The site on this bacterial DUF302 domain-containing protein poses a problem of mixed chemistry. Along one helix, exposed leucine and isoleucine side chains lie among carboxylates and neutral polar groups, and the strands nearby carry arginines. A binder has to cover the greasy surface while making up for the water it strips from the polar groups.

The target sequence is: MKAILLVLTLYFLISCSQFQPAAQIYERTSPYSFDDTLLNLDIAISEQNYRIIHRSHIGQAVRDRGDDDFPLATITNFCNITYAKEMMQINPQLINEMPCFISVRQSGSDGVVVSTKLMDEDVADTKQSEFAKKINLNLKTIIGATIE

The starting design, a helical minibinder of 84 residues, is: MTKREKRLLKLFKEDAPWLFEDASPEEQAQIVRDGIEFLAEWKAMSKKEQKAVKKALLKASKSDDPELRAWAATAQQAFIHVNQ

Structure prediction before any mutation:
Amino acid sequence: MKAILLVLTLYFLISCSQFQPAAQIYERTSPYSFDDTLLNLDIAISEQNYRIIHRSHIGQAVRDRGDDDFPLATITNFCNITYAKEMMQINPQLINEMPCFISVRQSGSDGVVVSTKLMDEDVADTKQSEFAKKINLNLKTIIGATIE
Amino acid sequence: MTKREKRLLKLFKEDAPWLFEDASPEEQAQIVRDGIEFLAEWKAMSKKEQKAVKKALLKASKSDDPELRAWAATAQQAFIHVNQ
Repeated sequence: MKAILLVLTLYFLISCSQFQPAAQIYERTSPYSFDDTLLNLDIAISEQNYRIIHRSHIGQAVRDRGDDDFPLATITNFCNITYAKEMMQINPQLINEMPCFISVRQSGSDGVVVSTKLMDEDVADTKQSEFAKKINLNLKTIIGATIE
Repeated sequence: MTKREKRLLKLFKEDAPWLFEDASPEEQAQIVRDGIEFLAEWKAMSKKEQKAVKKALLKASKSDDPELRAWAATAQQAFIHVNQ
């Protein structure tokens, strides 16, 4: 009985292998200040032929409520209508991936971090996979130009 | 103002209302036209020129001179809203 319990306990430890979701978060540290990083991001989005649709200044909103030291964080949503149309024609459920976003946040010792969520490229539909690869390349290009 | 310029004015004012404080209607229209012209000039620049202008914009945005801050903000609004 003690040997069986030990084997079952070891089996649970092995079976608790960490299920890692596909690496969908893509982020880089910026060498610039928070505000300079946002300006660089605006330039990079424009140069990639996207239009900024909305900004959520989450960190500033928390500070405005009285937590003056809360880390700044901004989510920038942007879109290209041609890509949005293409995405909807491939799979209407991809609307949940619209609009594209890139976040910029202060992150303590990491400084300023520029981050996005990549689309899932590992899908059976070839058109959806190819579209996701195109969008992910655009996102990586924008983040690269922002920190350059 | 054209329909495009009126739409851009609304968008610029939502993002950077301080840029339009104390601006007459004529000055407000000129800020929008300056943004449109800036982006057209930017697209005509070489990569080397664009890099120099980017550095100038970053410095101007933090300047004690309100005219330099206004120039940088106008350029930023152009990057955000003035699309092809």

All structures and binding effects here are computed, and none has been measured. Each variant is made from the best design so far, the parent, and compared with it.

At the start, the binder's second helix lays Trp42 against the target's Ile43 and Glu47. From the third, Lys54, Leu58 and Lys62 meet the stretch from target Asp36 to Asn40. From the fourth, Gln76, Phe79 and Ile80 follow the target helix from Leu39 to Ser46 and reach its strand residue Ile52.

The first variant carries F38A, K54R and L58K, and computationally it binds less well than the parent. Binder Phe38, in helix 2, has no steady contact with the target, whereas Lys54 rests on target Asn40 and Leu58 on Asp36 and Leu39. The variant cannot be placed reliably on the target, so its new contacts are unknown. Removing a large ring might disturb the binder's own packing, but any of the mutations could be responsible.

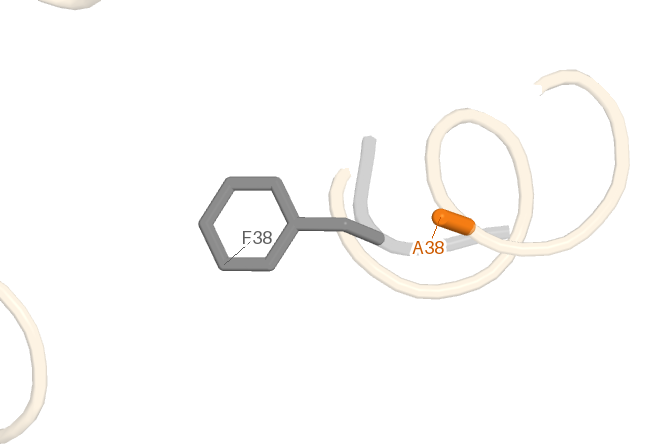
F38A is overlaid on the parent's pose, with the old side chain gray and the new one orange; target residues, blue in close-ups, are too distant to appear here. These views use one predicted model apiece and draw its polar contacts as dashes; the text goes by what most predictions agree on, which may be fewer bonds.

Pairing K62R with I80V has an unfavorable predicted effect on binding. In the parent, Lys62 forms a salt bridge with target Asp36, and Ile80 lies against target Asp42 and Ile52. Both mutations are conservative, yet no dependable pose emerges. Valine may fall short of the strand, or arginine may suit the salt bridge's geometry less well.

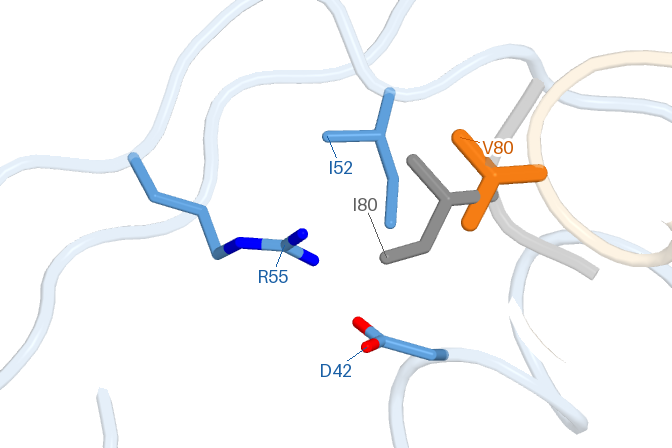
Binder mutation I80V is shown with target Asp42, Ile52 and Arg55.

Next to the parent, the variant with R7F, K54R and Q76F is predicted to bind worse. Replacing Arg7 in binder helix 1 removes a positive charge near target Arg51, which looks helpful in principle. However, phenylalanine cannot reproduce the hydrogen bond from binder Gln76 to target Asp42. A ring beside that carboxylate may be costly, though the modelled complex is too uncertain to show it.

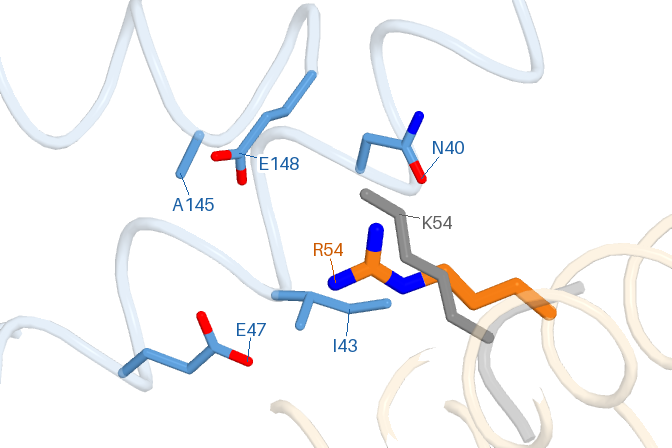
K54R appears with target residues including Asn40, Ile43 and Glu47.

After K62I and F79N, computed binding is weaker. Isoleucine cannot keep the salt bridge to target Asp36, and asparagine lacks the ring with which binder Phe79 covers target Ile43 and Ser46. Either loss could explain why the variant finds no convincing position.

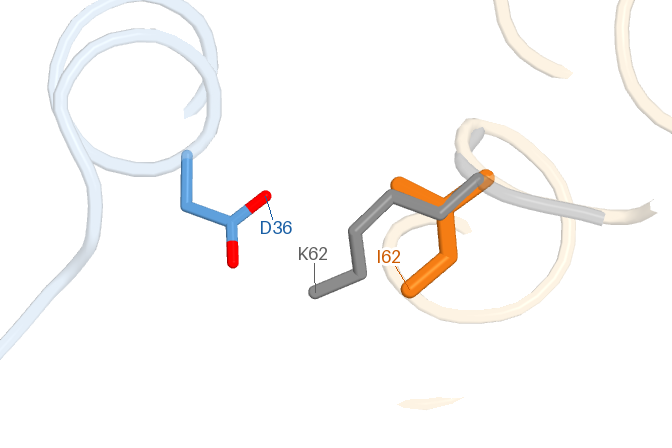
K62I is superposed on the parent's pose beside target Asp36.

According to the prediction, the R7M, Q50F and K62M variant binds worse than the parent. Binder Gln50, in helix 3, only grazes target Glu47, so there is little contact to lose there. As before, removing Arg7 should ease repulsion from target Arg51, while removing Lys62 sacrifices the pairing with target Asp36. Where the new nonpolar side chains sit is unresolved.

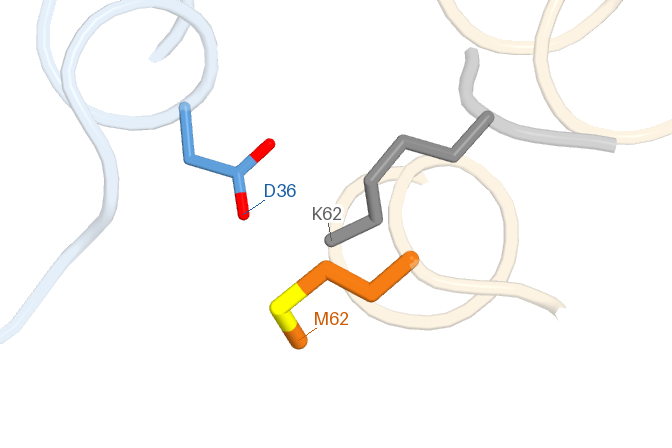
K62M is shown on the parent's pose with target Asp36.

When the L58R and Q76R variant is set against the parent, its predicted binding is far superior. Binder Arg58 keeps the leucine's contacts with target Asp36 and Leu39, extends to Tyr32 and donates a hydrogen bond to Asn40. Binder Arg76 still leans on target Leu39, and the glutamine's hydrogen bond to Asp42 becomes a salt bridge.

Arginine probably suits this stretch because its aliphatic stem can cover a leucine while its guanidinium reaches the oxygens alongside. The gain comes even though Arg76 sits near the target's positively charged Arg55 and binder Lys54 leaves target Asn40. The credit cannot be divided between the mutations, and both are carried forward in the new parent.

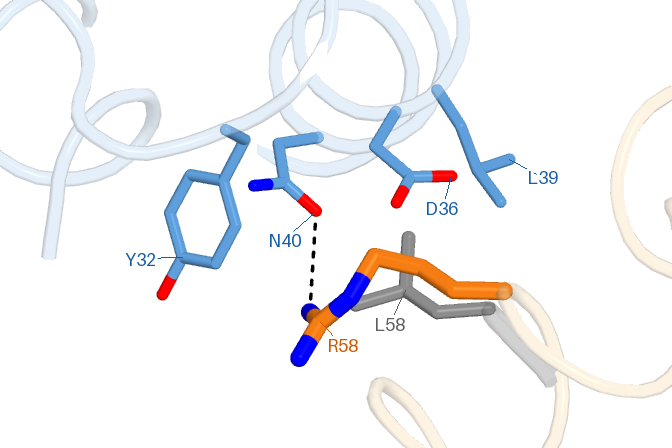
L58R is shown among target Tyr32, Asp36, Leu39 and Asn40.

With W42R and I80K, the binder is computed to compare very unfavorably with this parent. Binder Trp42 covers target Ile43 and hydrogen-bonds to Glu47, and binder Ile80 touches target Asp42 and Ile52. The nearby acids might seem to invite positive charges, but the variant has no well-defined pose. I suspect that covering the target's isoleucines matters more at these positions.

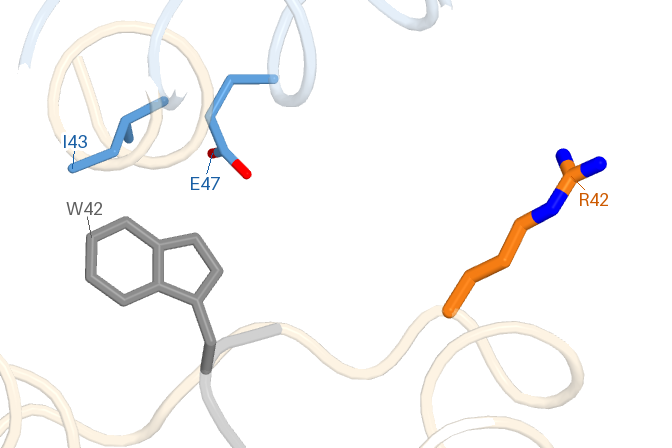
W42R is overlaid on the parent's pose next to target Ile43 and Glu47.

The predicted effect of L11Y with R58F is strongly unfavorable. In binder helix 1, Tyr11 gains packing and a hydrogen bond with target Arg51, where leucine had no lasting contact. Binder Phe58 lies on target Asp36, Leu39 and Asn40, but loses the arginine's reach to Tyr32 and its hydrogen bond to Asn40. This suggests that bulk alone is insufficient at position 58, although Tyr11 could carry a cost of its own.

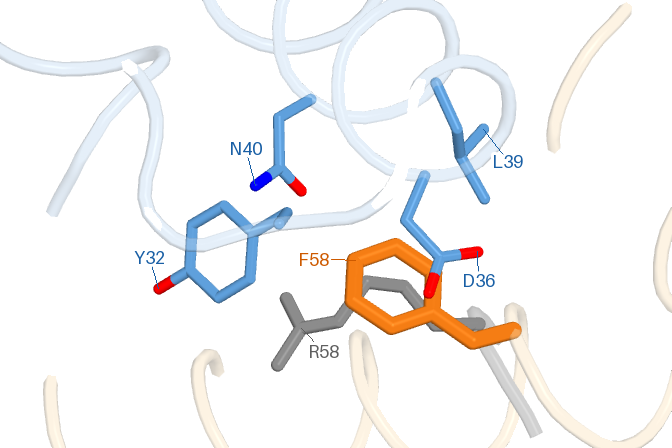
R58F is drawn with target Tyr32, Asp36, Leu39 and Asn40.

Relative to the parent, the R58T and F79D variant is expected to bind far worse. Its placement is uncertain, but threonine is too short to span the arginine's contacts from target Tyr32 to Asn40. Aspartate at binder position 79 would also uncover target Ile43 and bring negative charge toward an already acidic helix.

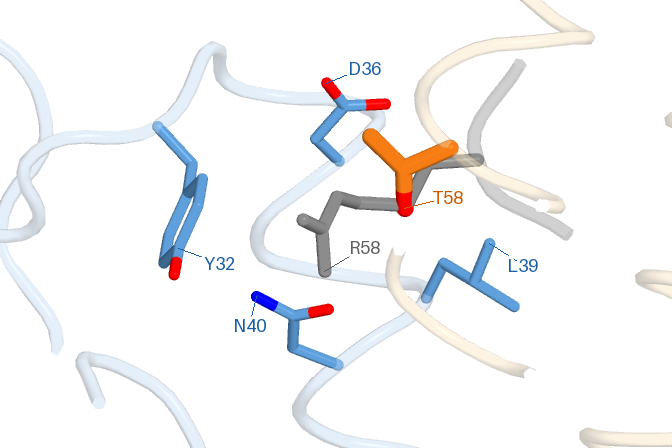
R58T is laid onto the parent's pose with target Tyr32, Asp36, Leu39 and Asn40.

Modelled binding after E5Q, Q50R and I80A is much weaker. In the parent, Glu5 of helix 1 makes no consistent target contact, and Gln50 merely brushes target Glu47. Cutting binder Ile80 back to alanine, away from target Asp42 and Ile52, is therefore the likeliest cause, though there is no trustworthy pose to confirm it.

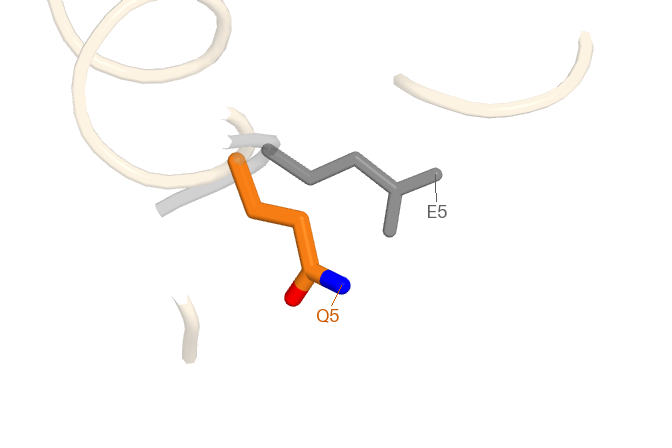
E5Q is shown with no target residue near enough to draw.

The prediction has the L11A, R58Y and R76I variant binding far worse than the parent. Binder Leu11 has no regular partner on the target, but the arginines supply the hydrogen bond to target Asn40 and the salt bridge to Asp42. Isoleucine cannot pair with a carboxylate, and whether tyrosine could reach Asn40 is unclear from so uncertain a complex.

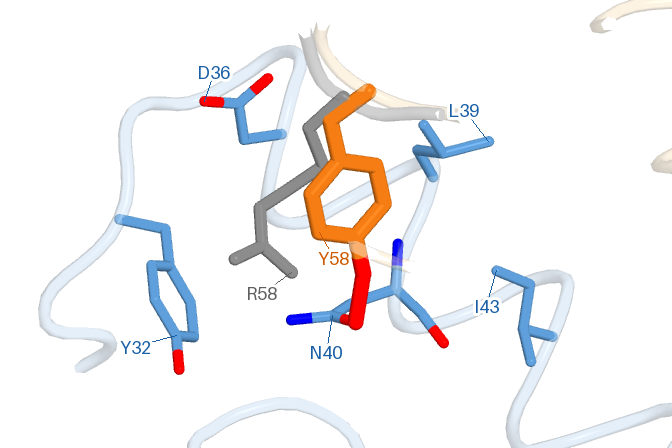
R58Y appears with target Tyr32, Asp36, Leu39, Asn40 and Ile43.

Compared with the parent, the K54R, R58K and I80V variant proves markedly inferior in predicted binding. The parent's Lys54 now rests on target Ile43. Every charge is preserved, yet the binder no longer docks convincingly, which points to shape and hydrogen bonding. Lysine at 58 lacks the broad guanidinium, and valine at 80 offers less surface to target Ile52. Each of these replacement residues has appeared in an earlier losing variant, but never alone.

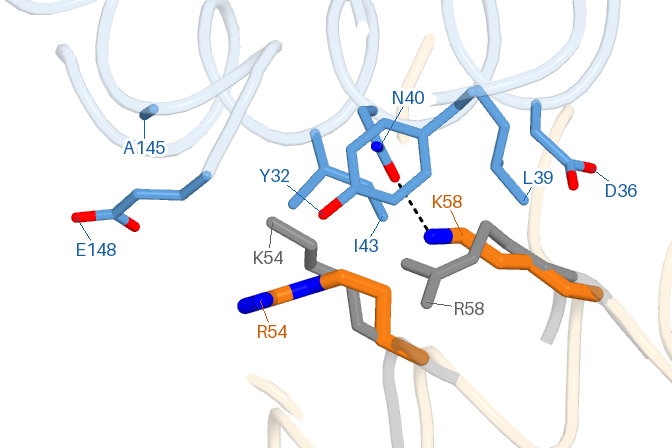
R58K and K54R are shown with target residues including Tyr32, Asp36, Leu39, Asn40 and Ile43.

Computationally, the binder carrying Q50R, R76L and I80E binds much less well than the parent. Leucine removes the salt bridge from binder position 76 to target Asp42, and glutamate replaces an isoleucine that touches the same aspartate. Attraction there plausibly turns into repulsion. Without a settled pose, I cannot tell whether binder Arg50 improves on the glutamine's faint contact with target Glu47.

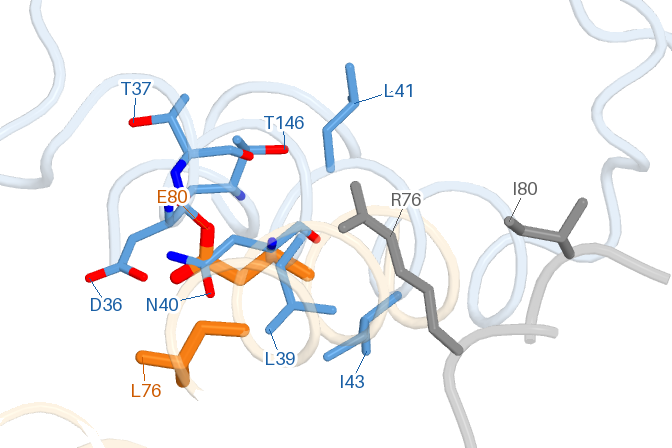
R76L and I80E are overlaid on the parent's pose, with target residues including Asp36, Leu39, Asn40 and Ile43.

Together, W42V, R58Y and R76K have a large, unfavorable effect on predicted binding. Valine offers much less cover for target Ile43 than binder Trp42 does, and cannot hydrogen-bond to Glu47 through its side chain. Lysine at 76 could in principle still pair with target Asp42, while tyrosine at 58 removes a positive charge beside Asp36. The modelled arrangement is too doubtful to separate these effects.

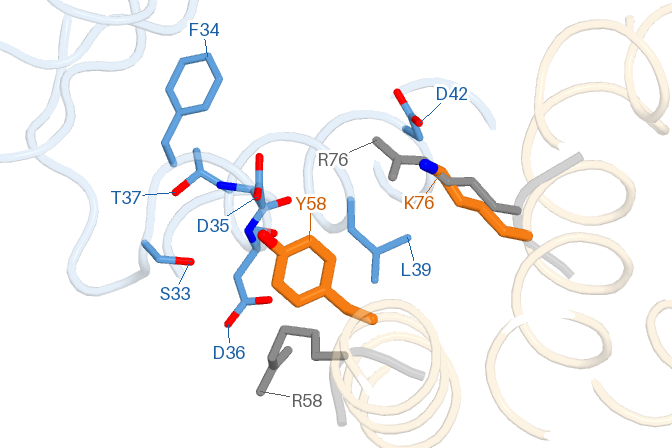
R58Y and R76K are superposed on the parent's pose, with target residues including Asp36, Leu39 and Asp42.

Next to the parent, the Q50R, S61F and N83T variant is predicted to bind better. Each mutation turns a glancing contact into a definite one. Binder Arg50 forms a salt bridge with target Glu47, and Phe61, also in helix 3, packs against target Leu39, which serine hardly reached. In the binder's terminal loop, Asn83 only skimmed target Ser46, Asn49, Tyr50 and Arg51, whereas Thr83 settles on Ser46 and hydrogen-bonds to it.

Binder Trp42 loses its hydrogen bond to target Glu47 but keeps its packing. Q50R has also appeared in losing variants, both of which gave up Ile80, so its own contribution remains unknown. All three mutations pass into the new parent.

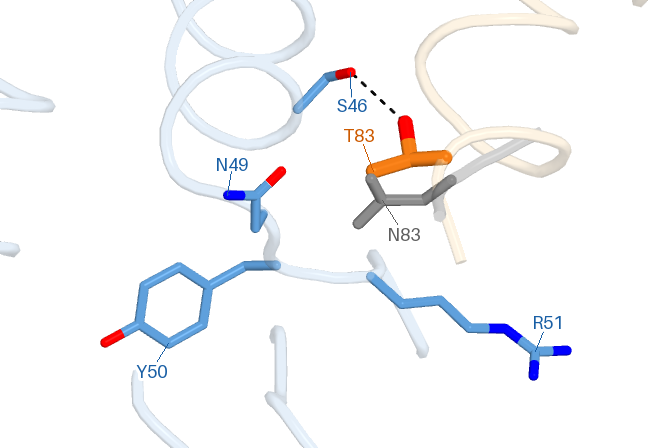
N83T is shown with target Ser46, Asn49, Tyr50 and Arg51.

After R50Y and I80R, predicted binding is far weaker. Tyrosine forfeits the salt bridge to target Glu47, and a long, charged side chain replaces the isoleucine against target Asp42 and Ile52. No reliable pose results. Arginine at 80 may fit poorly beside a strand region that already bears the target's Arg51 and Arg55.

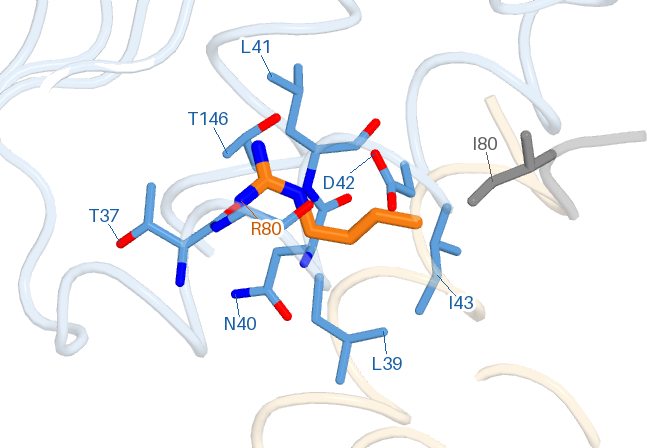
I80R is laid onto the parent's pose, with target residues including Leu39, Asp42 and Ile43.

According to the calculation, the L11F, K54T and F79Y variant binds far worse than the parent. Binder Leu11 has no stable target contact, but Lys54 and Phe79 both lie on target Ile43, and Phe79 also meets Ser46. Threonine shortens the reach at 54, and the tyrosine hydroxyl may be hard to accommodate at 79. With the variant's position undetermined, the contacts do not settle the cause.

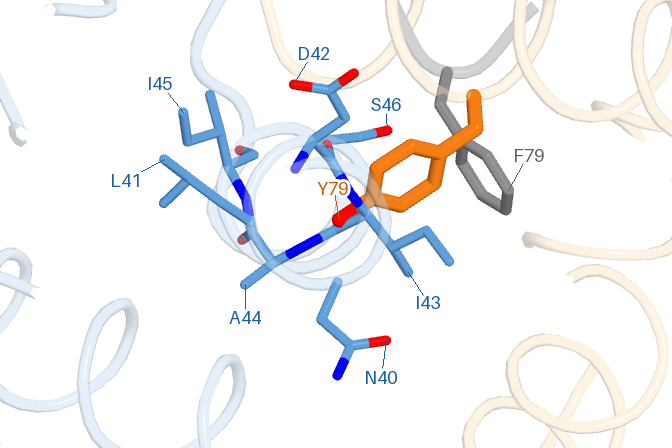
F79Y is overlaid on the parent's pose, with target residues including Asp42, Ile43 and Ser46.

The best design overall carries Q50R, L58R, S61F, Q76R and N83T. It is predicted to bind far better than the starting design, and its interface is modelled with confidence.

Its sequence is: MTKREKRLLKLFKEDAPWLFEDASPEEQAQIVRDGIEFLAEWKAMSKKERKAVKKALRKAFKSDDPELRAWAATARQAFIHVTQ

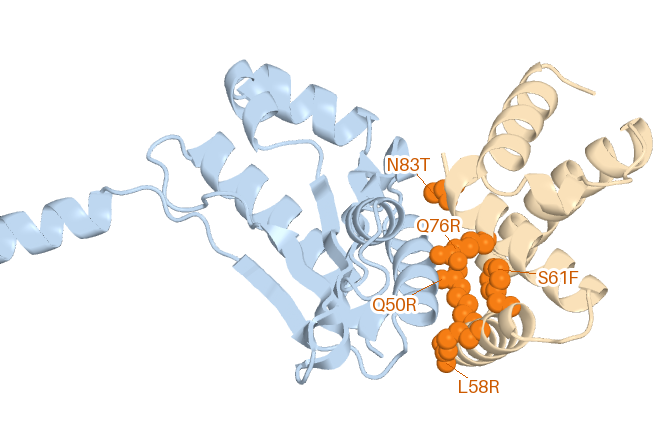
The whole final complex is shown with the target pale blue, the binder pale orange and the side chains that differ from the start as orange spheres.

The predictions favor a binder that covers the target's Leu39, Ile43 and Ile52 while meeting the surrounding acids with long, positively charged side chains. The strongest support is for binder Arg58 and Arg76 as a pair, both lying on target Leu39 and bonding to Asn40 and Asp42, respectively. Binder Lys62 and Arg50 pair with Asp36 and Glu47 at opposite ends of the target helix. Nonpolar cover comes from binder Trp42 and Phe79 on target Ile43, assisted by the stem of Lys54, and from binder Phe61 on target Leu39 and Ile80 on Ile52. At the edge, the binder's small, polar Thr83 bonds to target Ser46, and its Gln84 to the backbone of Asn49.

The same predictions argue against shrinking or charging binder positions 42, 79 and 80, replacing the arginines at 58 and 76, giving up Lys62, or pointing carboxylates at the acidic helix. Because the mutations always come in combination, these preferences are inferences. What they favor is adding positive charge where the side chain can also preserve the packing, and firming up marginal contacts while leaving the aromatic and isoleucine anchors in place.